# Side-chain changes at the interface of an antibody Fv and a DUF6388 family protein

An isoleucine at the end of a helix marked the centre of the site on the target, a DUF6388 family protein from Yersiniaceae. The binder was an antibody Fv, whose heavy and light chains are called VH and VL. All structures and binding effects described here were computed, and none was measured.

Target sequence: MKTRQEYFAAARQQFTDNNPHLVRSIEHDATLHAHHIGMSVNDFCQEKVTEAFVKNLRTMGNDTVVTVLNMMEPNSEFRRAALIQYYEEMANSIGISLSDYLIENNISL

Starting Fv: VH: QVQLQESGAGLVKPSETLSLTCGVAGGRKRLYVYSWIRQPPGKGLEWIGEINYRGSTRYNPSLKSRVTISVDTSKSQFSLKLSSVTAADTAVYYCARLELEEDPGFFGWYWGQGTLVTVSS VL: DIQMTQSPSILSASVGDRVTITCRASQSINFWLAWYQQKPGKAPTLVIYDAFMLHSGVPSRFSGTESGTEFTLTISSLQPDDFATYYCQQNYKRPLTFGQGTKLEIK

In silico complex, binder last:
Amino acid sequence: MKTRQEYFAAARQQFTDNNPHLVRSIEHDATLHAHHIGMSVNDFCQEKVTEAFVKNLRTMGNDTVVTVLNMMEPNSEFRRAALIQYYEEMANSIGISLSDYLIENNISL
Amino acid sequence: QVQLQESGAGLVKPSETLSLTCGVAGGRKRLYVYSWIRQPPGKGLEWIGEINYRGSTRYNPSLKSRVTISVDTSKSQFSLKLSSVTAADTAVYYCARLELEEDPGFFGWYWGQGTLVTVSS
Amino acid sequence: DIQMTQSPSILSASVGDRVTITCRASQSINFWLAWYQQKPGKAPTLVIYDAFMLHSGVPSRFSGTESGTEFTLTISSLQPDDFATYYCQQNYKRPLTFGQGTKLEIK
Repeated sequence: MKTRQEYFAAARQQFTDNNPHLVRSIEHDATLHAHHIGMSVNDFCQEKVTEAFVKNLRTMGNDTVVTVLNMMEPNSEFRRAALIQYYEEMANSIGISLSDYLIENNISL
Repeated sequence: QVQLQESGAGLVKPSETLSLTCGVAGGRKRLYVYSWIRQPPGKGLEWIGEINYRGSTRYNPSLKSRVTISVDTSKSQFSLKLSSVTAADTAVYYCARLELEEDPGFFGWYWGQGTLVTVSS
Repeated sequence: DIQMTQSPSILSASVGDRVTITCRASQSINFWLAWYQQKPGKAPTLVIYDAFMLHSGVPSRFSGTESGTEFTLTISSLQPDDFATYYCQQNYKRPLTFGQGTKLEIK
């Protein structure tokens, strides 16, 4: 099972692999503009790719973490474990049980 | 679009009770937590405690014997009382609200602007 | 209680620099770490939650990483608006605890 960061990195890599024209366009823009704002070409590219990636994720579902886990973890047992960990974090942050959190949000595992 | 505003006396005498209220505008009706955090001038942040939308409280053990956090839902307010204050309790006091957003992958902590409370004779 | 140890205490840097601030937890906190930015006279504002998740409206030049109990905040190319004090905070176990802060100042 991957870490949450590893799942997001994999999803981002898949996004760039599936959108080569967008990536080349960003790289071209970076060559023209990065130095005007004091950035390296690479840092400019990474920032713009990440912005496009997050924007794309937000069109795909109601929860970016759930979307990425569903996209990037094909093993149902690992995916379920990662989702449970995420929902436990949410429940703990607001001071209720996981069971109550799942009920109040109509979540089935 | 949650808005928080602290209010209360800015000067408290030693051994008395510090009392603050946080007015809340907007926000979700459930799945939220109200918190109090303080910051002595020029120093770091200390979590005091919290009360969730169900009325359950959790307090910093270092302050637990002196702290009470309560909510008045009819007035959209929550309050802090800190008893037996000393000069060490001089700080900027922030109210804050944790609200679980429905936006993908997002926690929302919303902070008031803070209010300085000085403990002095 | 979980102690959060932040380094460095003061970091001097120039616009355009890549900067990294480190926070170490005294025990495992999973991904339950937030980074806050605080400007003088203002309340802290959230930058990163869950160790690496960018809060809405925060520029993507900010990023976070996690390795065991060590967490980093990186600004890939420092901008004038980024000069502030930064705090890490664990949200794993009550009491919630903060690092002592890192003041990022202009060189």

Residues are numbered sequentially along each chain rather than by an antibody scheme. In the starting model, VH Leu31, Val33 and Leu100 surrounded that isoleucine, target Ile94. Nearby, VH Arg30 formed a salt bridge with target Glu104, and VH Arg54 paired with target Asp100 and Glu104. Each trial was built on and compared with the baseline, the best design up to that point.

## 1. VL M53S + VL R94S

VL Met53 in CDR-L2 lay against target Phe8, and VL Arg94 in CDR-L3 hydrogen-bonded to the backbone of target Ser93. In the prediction, the pair seemed to hurt binding severely, and the baseline was kept. The variant could not be placed reliably on the target. Serine was probably too short to maintain either interaction, although the two losses could not be weighed separately.

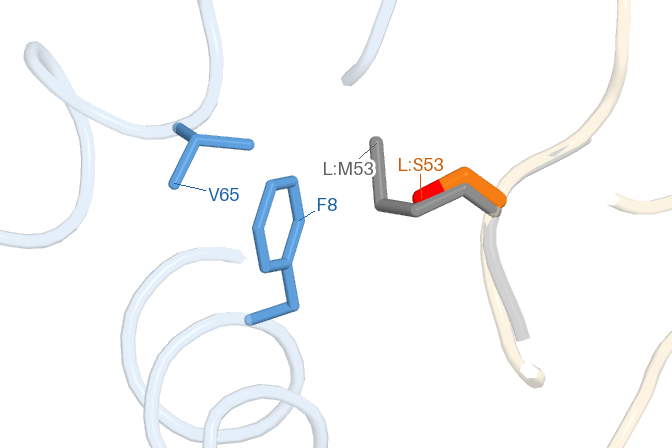
VL M53S is overlaid on the earlier pose near target Phe8 and Val65, with the old side chain gray, the new one orange and target residues blue. Here and below, any dashes link polar atoms that lie close in one sampled model; the text counts only contacts that most of the models share.

## 2. VH N52H + VH L98Y

VH Asn52 in CDR-H2 hydrogen-bonded to the backbone of target Ile94 and Gly95, while VH Leu98 in CDR-H3 grazed target Ser93 and Ile94. Against the baseline, the variant lost heavily on predicted affinity. No dependable complex emerged. Both changes put rings beside the end of the target helix, where they may have crowded the backbone that the small asparagine amide had engaged.

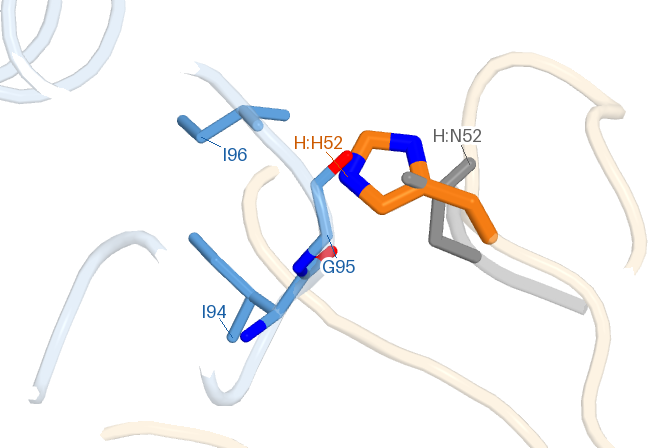
VH N52H is overlaid on the earlier pose beside target Ile94, Gly95 and Ile96.

## 3. VL N30Q + VL R94G

VL Asn30 in CDR-L1 made only marginal contact with target Gln85, and VL Arg94 bonded to the target Ser93 backbone. Once these changes were in the sequence, computed affinity was much lower. The binding geometry became uncertain. Glutamine merely lengthened a peripheral side chain, so the likelier cause was glycine, which removed the arginine's hydrogen-bond donors and could have loosened CDR-L3.

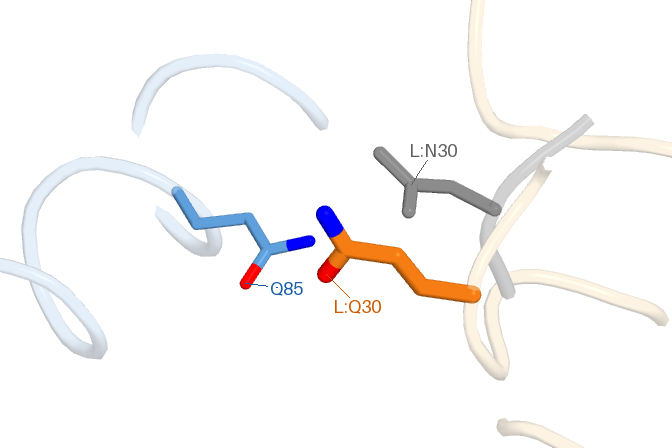
VL N30Q is overlaid on the earlier pose next to target Gln85.

## 4. VH R58P + VL F52Y

VH Arg58 in CDR-H2 hydrogen-bonded to the backbone of target Asn92, and VL Phe52 in CDR-L2 rested against target Arg4, Gln5 and Phe8. The modelled changes appeared to weaken binding greatly. No trustworthy arrangement was obtained. Proline cannot donate a hydrogen bond and may have distorted the local backbone, while tyrosine added a hydroxyl that could have been costly to bury.

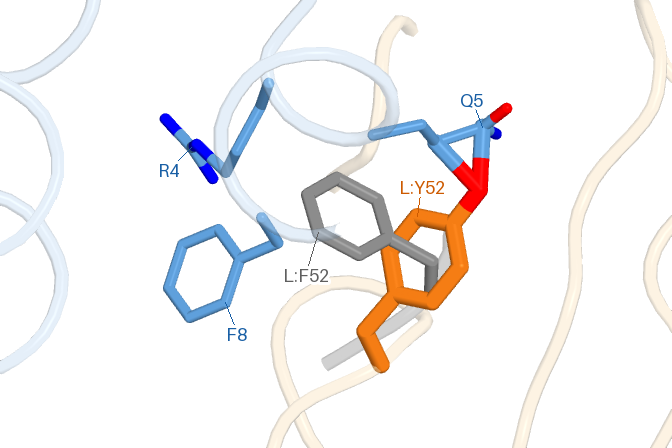
VL F52Y is shown with target Arg4, Gln5 and Phe8.

## 5. VL W32N + VL R94Q

VL Trp32 in CDR-L1 leaned on target Glu89, and VL Arg94 reached the backbone of target Ser93. Relative to the baseline, this variant lost on predicted affinity. VL Asn32 still met target Glu89, but VL Gln94 only brushed target Asn92. A new hydrogen bond from VL Gln79 to the target Ile37 backbone evidently did not compensate. The missing arginine bond, the loss of the broad indole surface, or both could explain the decline.

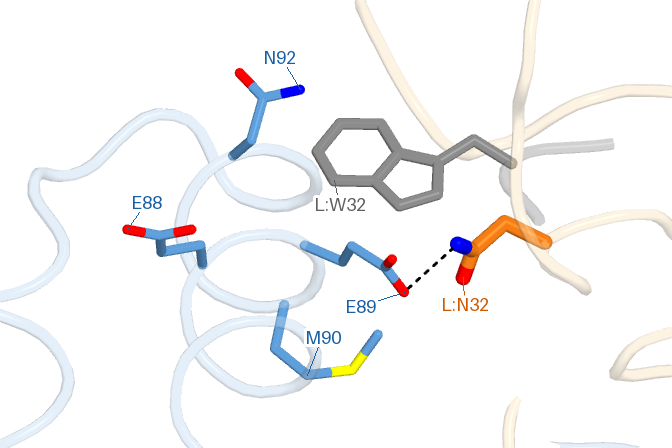
VL W32N is shown with target Glu88, Glu89, Met90 and Asn92.

## 6. VH E102D + VH G105E

Both positions lay in CDR-H3, where VH Glu102 skimmed target Asn62 and VH Gly105 had no consistent partner. With the pair in place, expected affinity was far lower. The model did not settle on a binding mode. One plausible cause was repulsion, since the new glutamate added negative charge to an already acidic loop near target Asp63.

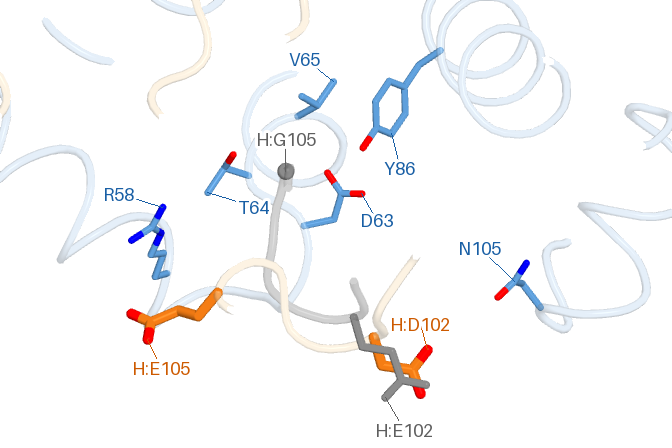
VH E102D + VH G105E is shown among target residues including Arg58, Asp63 and Tyr86.

## 7. VH L98D + VL S56Q

VH Leu98 lightly touched target Ser93 and Ile94, as VL Ser56 in CDR-L2 did target Arg58. The calculation suggested that these changes hurt binding badly. New contacts could not be assigned with confidence, and the faint original ones did not explain so large an effect. The leucine may have supported CDR-H3 from a sheltered position poorly suited to a charged aspartate.

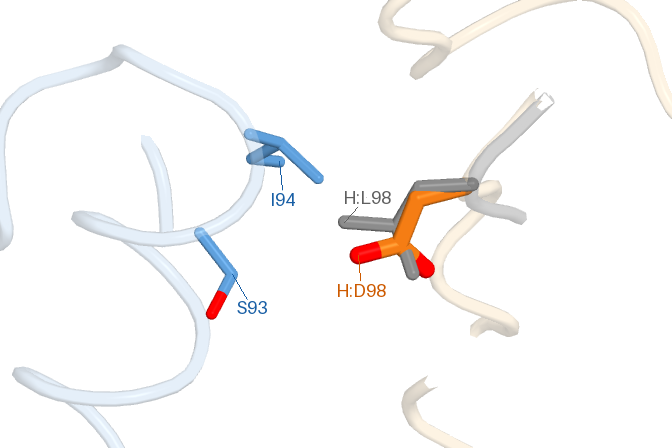
VH L98D is overlaid on the earlier pose near target Ser93 and Ile94.

## 8. VL F31L + VL K93D

VL Phe31 in CDR-L1 grazed target Arg4 and Glu89, and VL Lys93 in CDR-L3 made no persistent contact. Against the baseline, the variant won on predicted affinity, and both changes were carried forward.

VL Leu31 nestled against target Arg4, Gln5 and Phe8, while VL Asp93 just reached target Asn92. Elsewhere, VH Arg58 gained a hydrogen bond to target Asn92, VL Arg18 met target Met39, and VL Phe52 met target Val54. The smaller, branched leucine probably fitted the target's first helix better than a rigid ring, although the aspartate may also have contributed.

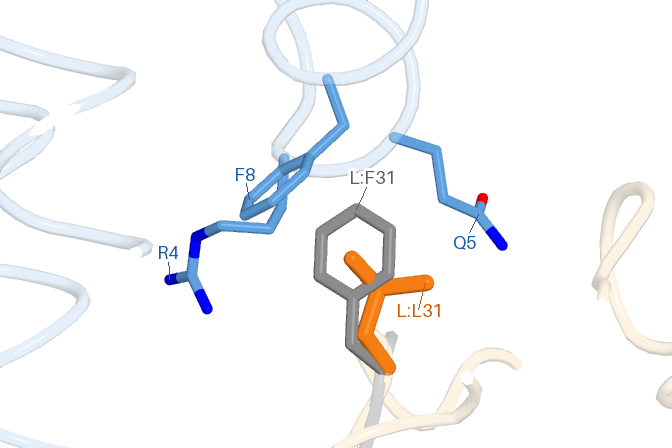
VL F31L is shown with target Arg4, Gln5 and Phe8, with the old binder superposed on the new pose.

## 9. VH E102Q + VL L31F

In the new baseline, VH Glu102 had no stable contact, and VL Leu31 sat against target Arg4, Gln5 and Phe8. Once both changes were introduced, predicted affinity was lower, and the baseline stood.

The Fv shifted, with VH Gln102 against target Asp63 and the restored VL Phe31 against target Arg4 and Glu89. Some contacts formed, including a bond from VH Arg58 to the target Ser93 backbone, but VL Arg18, Phe52 and Met53 lost their packing with target Met39, Val54 and Arg58, respectively. Because VL Asp93 remained, the result supported a role for leucine at VL 31, without isolating it from the VH change.

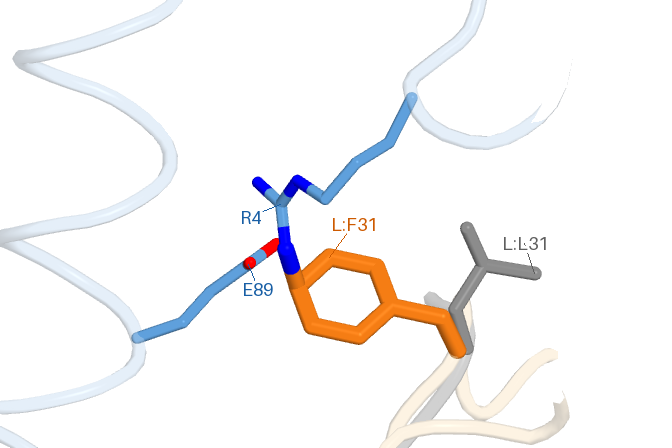
VL L31F is shown with target Arg4 and Glu89, with the old binder superposed on the new pose.

## 10. VH N52T + VH G105E

VH Asn52 bonded to the backbone of target Ile94 and Gly95, and VH Gly105 now brushed target Asn62 and Asp63. In the model, the pair seemed to damage binding severely. No reliable placement resulted. Threonine probably lacked the reach and geometry of the asparagine amide, and glutamate may again have been repelled by target Asp63.

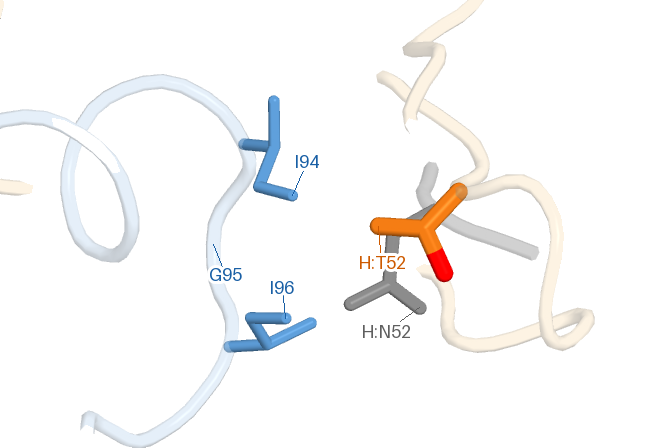
VH N52T is shown beside target Ile94, Gly95 and Ile96.

## 11. VH S56H + VL R94Q

VH Ser56 in CDR-H2 sat at the edge of target Gly95, while VL Arg94 lay along target Ser93 and bonded to its backbone. Compared with the baseline, the variant lost by a wide margin on computed affinity. Its orientation on the target was unresolved. Every replacement of VL Arg94 had accompanied a loss, suggesting that its long hydrogen-bonding side chain mattered. Histidine may also have crowded the turn at target Gly95.

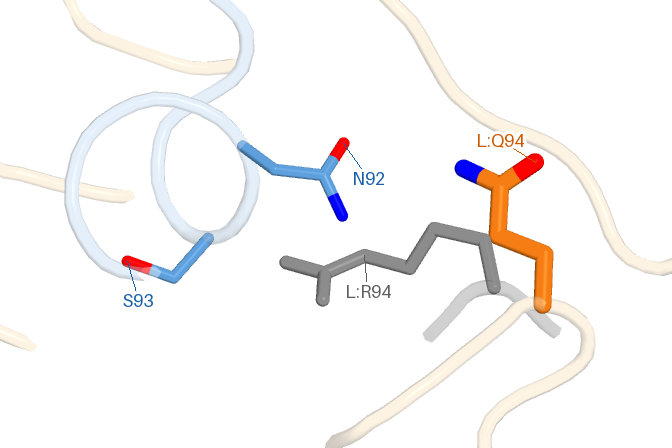
VL R94Q is overlaid on the earlier pose next to target Asn92 and Ser93.

## 12. VH G105A + VL A51V

VH Gly105 made glancing contact with target Asn62 and Asp63, and VL Ala51 in CDR-L2 had no regular target partner. With these changes in the sequence, predicted affinity was higher, and the variant became the baseline. VH Ala105 touched the same residues just as lightly, and VL Val51 still lacked a partner, so the contacts did not explain the gain. Alanine may have stiffened CDR-H3, or valine may have improved packing within VL.

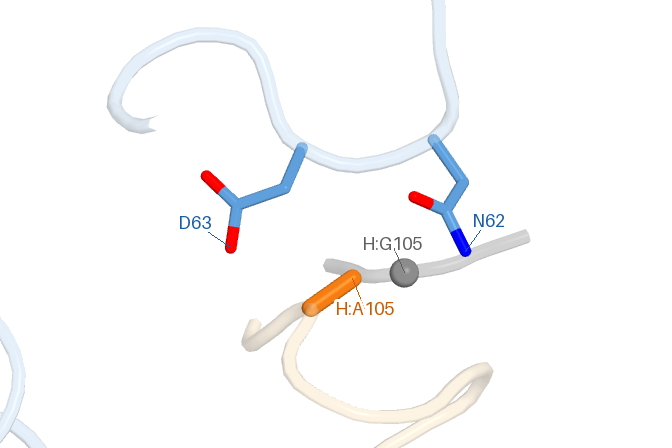
VH G105A is shown with target Asn62 and Asp63.

## 13. VH E102Q + VH D103P

VH Glu102 and Asp103 in CDR-H3 each grazed target Asn62. By computation, the pair seemed binding-neutral, and it was not retained. VH Pro103 pressed more closely on target Asn62, VH Gln102 skimmed target Asn62 and Asn105, and VH Leu100 gained contact with target Ile94. Neither carboxylate appeared essential, but the added packing brought no clear benefit.

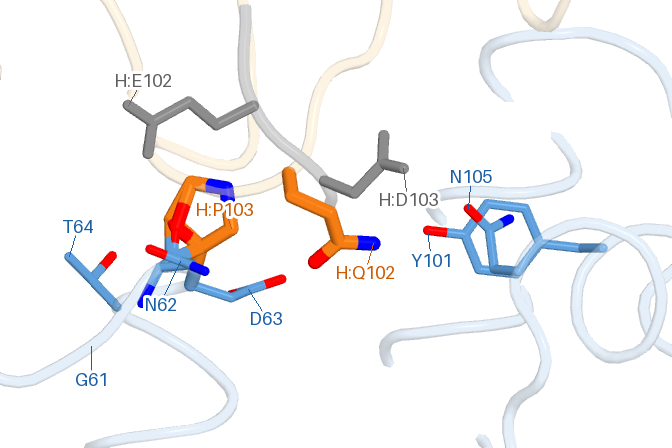
VH E102Q + VH D103P is shown near target Asn62, Asp63 and Asn105, with the old binder superposed on the new pose.

## 14. VH Y53L + VH A105K

VH Tyr53 in CDR-H2 lay against target Ile96 and Glu104 and hydrogen-bonded to the latter, while VH Ala105 brushed target Asn62 and Asp63. Against the baseline, the variant roughly tied on predicted affinity and was set aside.

VH Leu53 scarcely reached target Ile94 and Ile96, and VH Arg54 lost its packing against target Asp100. In exchange, VH Lys105 formed a main-chain hydrogen bond with target Asn62, bonded to target Tyr86 and lay along target Asp63 and Met90. VH Leu31 also gained contact with target Tyr101, though VH Glu102 approached the like-charged target Asp63. Gains around the lysine may have offset the loss of the tyrosine. Its accommodation also suggested that charge, more than size, had counted against glutamate at VH 105.

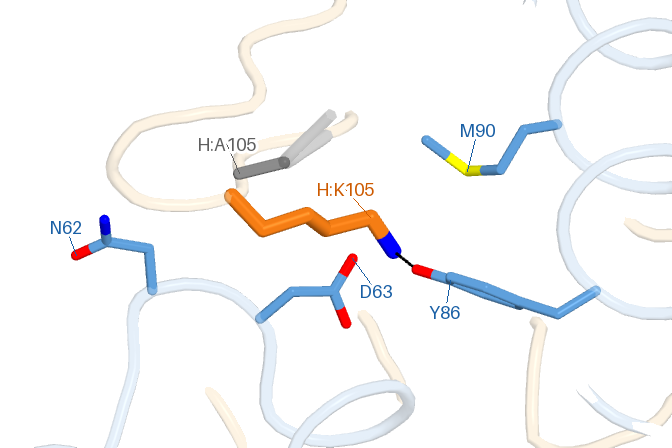
VH A105K is shown with target Asn62, Asp63, Tyr86 and Met90.

## 15. VH R58K + VL F52L

VH Arg58 hydrogen-bonded to the backbone and side chain of target Asn92, and VL Phe52 rested on target Phe8 and Val54. Once both were replaced, modelled affinity was far lower.

The Fv moved, leaving VH Lys58 without a lasting contact and VL Leu52 against target Phe8 alone. VL Arg18, Leu31 and Met53 lost packing with target Met39, Phe8 and Thr64, respectively, and VH Asp103 came up against the similarly charged target Asp63. Lysine preserved the charge but apparently could not reproduce the hydrogen bonds of the guanidinium group. The missing ring at VL 52 may have shared the blame.

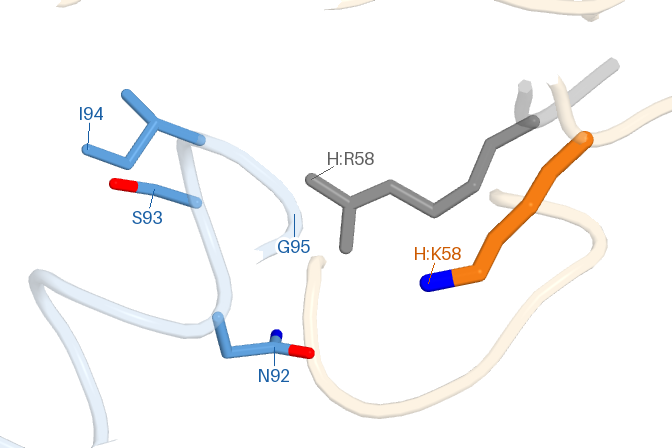
VH R58K is shown with target Asn92, Ser93, Ile94 and Gly95.

## 16. VH D103Q + VL M53F

VH Asp103 lightly touched target Asn62, and VL Met53 lay across target Val54, Arg58 and Thr64. In the prediction, the pair seemed to help binding, and both changes were kept. VH Gln103 and VL Phe53 retained the partners of the residues they replaced, while VH Leu100 gained packing against target Met90. The phenyl ring may have covered its patch more fully than flexible methionine, and glutamine may have eased repulsion near target Asp63. The trial did not separate these effects.

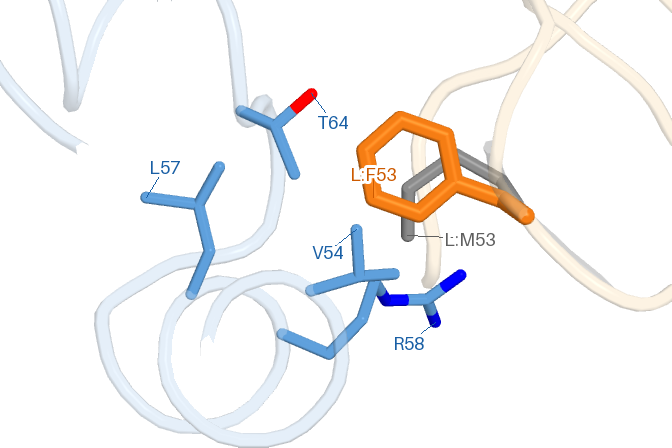
VL M53F is shown with target Val54, Leu57, Arg58 and Thr64.

## The final design and what the predictions favored

The design from trial 16 was the best overall, with predicted binding far better than that of the start. It carried VH D103Q + G105A and VL F31L + A51V + M53F + K93D, and its interface was modelled with confidence.

Final Fv: VH: QVQLQESGAGLVKPSETLSLTCGVAGGRKRLYVYSWIRQPPGKGLEWIGEINYRGSTRYNPSLKSRVTISVDTSKSQFSLKLSSVTAADTAVYYCARLELEEQPAFFGWYWGQGTLVTVSS VL: DIQMTQSPSILSASVGDRVTITCRASQSINLWLAWYQQKPGKAPTLVIYDVFFLHSGVPSRFSGTESGTEFTLTISSLQPDDFATYYCQQNYDRPLTFGQGTKLEIK

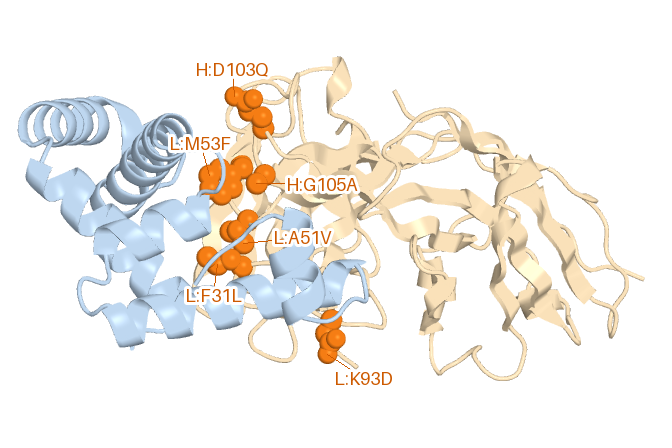
The final complex is shown with the target pale blue, the binder pale orange and the side chains that differ from the start as orange spheres.

The predictions favored a binder that combined nonpolar packing around target Met90 and Ile94 with hydrogen bonds to the backbone from target Asn92 to Gly95. VH Leu31, Val33, Leu100 and Phe107 supplied the packing. The bonds came from a compact amide at VH 52 and arginines at VH 58 and VL 94. Alongside, VH Arg30, Tyr53 and Arg54 complemented the acidic patch of target Asp100 and Glu104.

On the VL side, the models favored leucine at position 31 against the target's first helix, tryptophan at 32 against target Glu89 and Met90, and phenylalanines at 52 and 53 around target Val54. VL Asp93 ended up hydrogen-bonded to target Asn92. In CDR-H3, neutral residues at VH 103 and alanine or lysine at VH 105 suited the loop containing target Asn62 and Asp63.

The predictions argued against glutamate at VH 105, an aromatic or acidic residue at VH 98, and any of the tested replacements for VH Asn52, VH Arg58, VL Phe52 or VL Arg94, even conservative ones. Because every trial combined two changes, these preferences for individual positions remained inferences.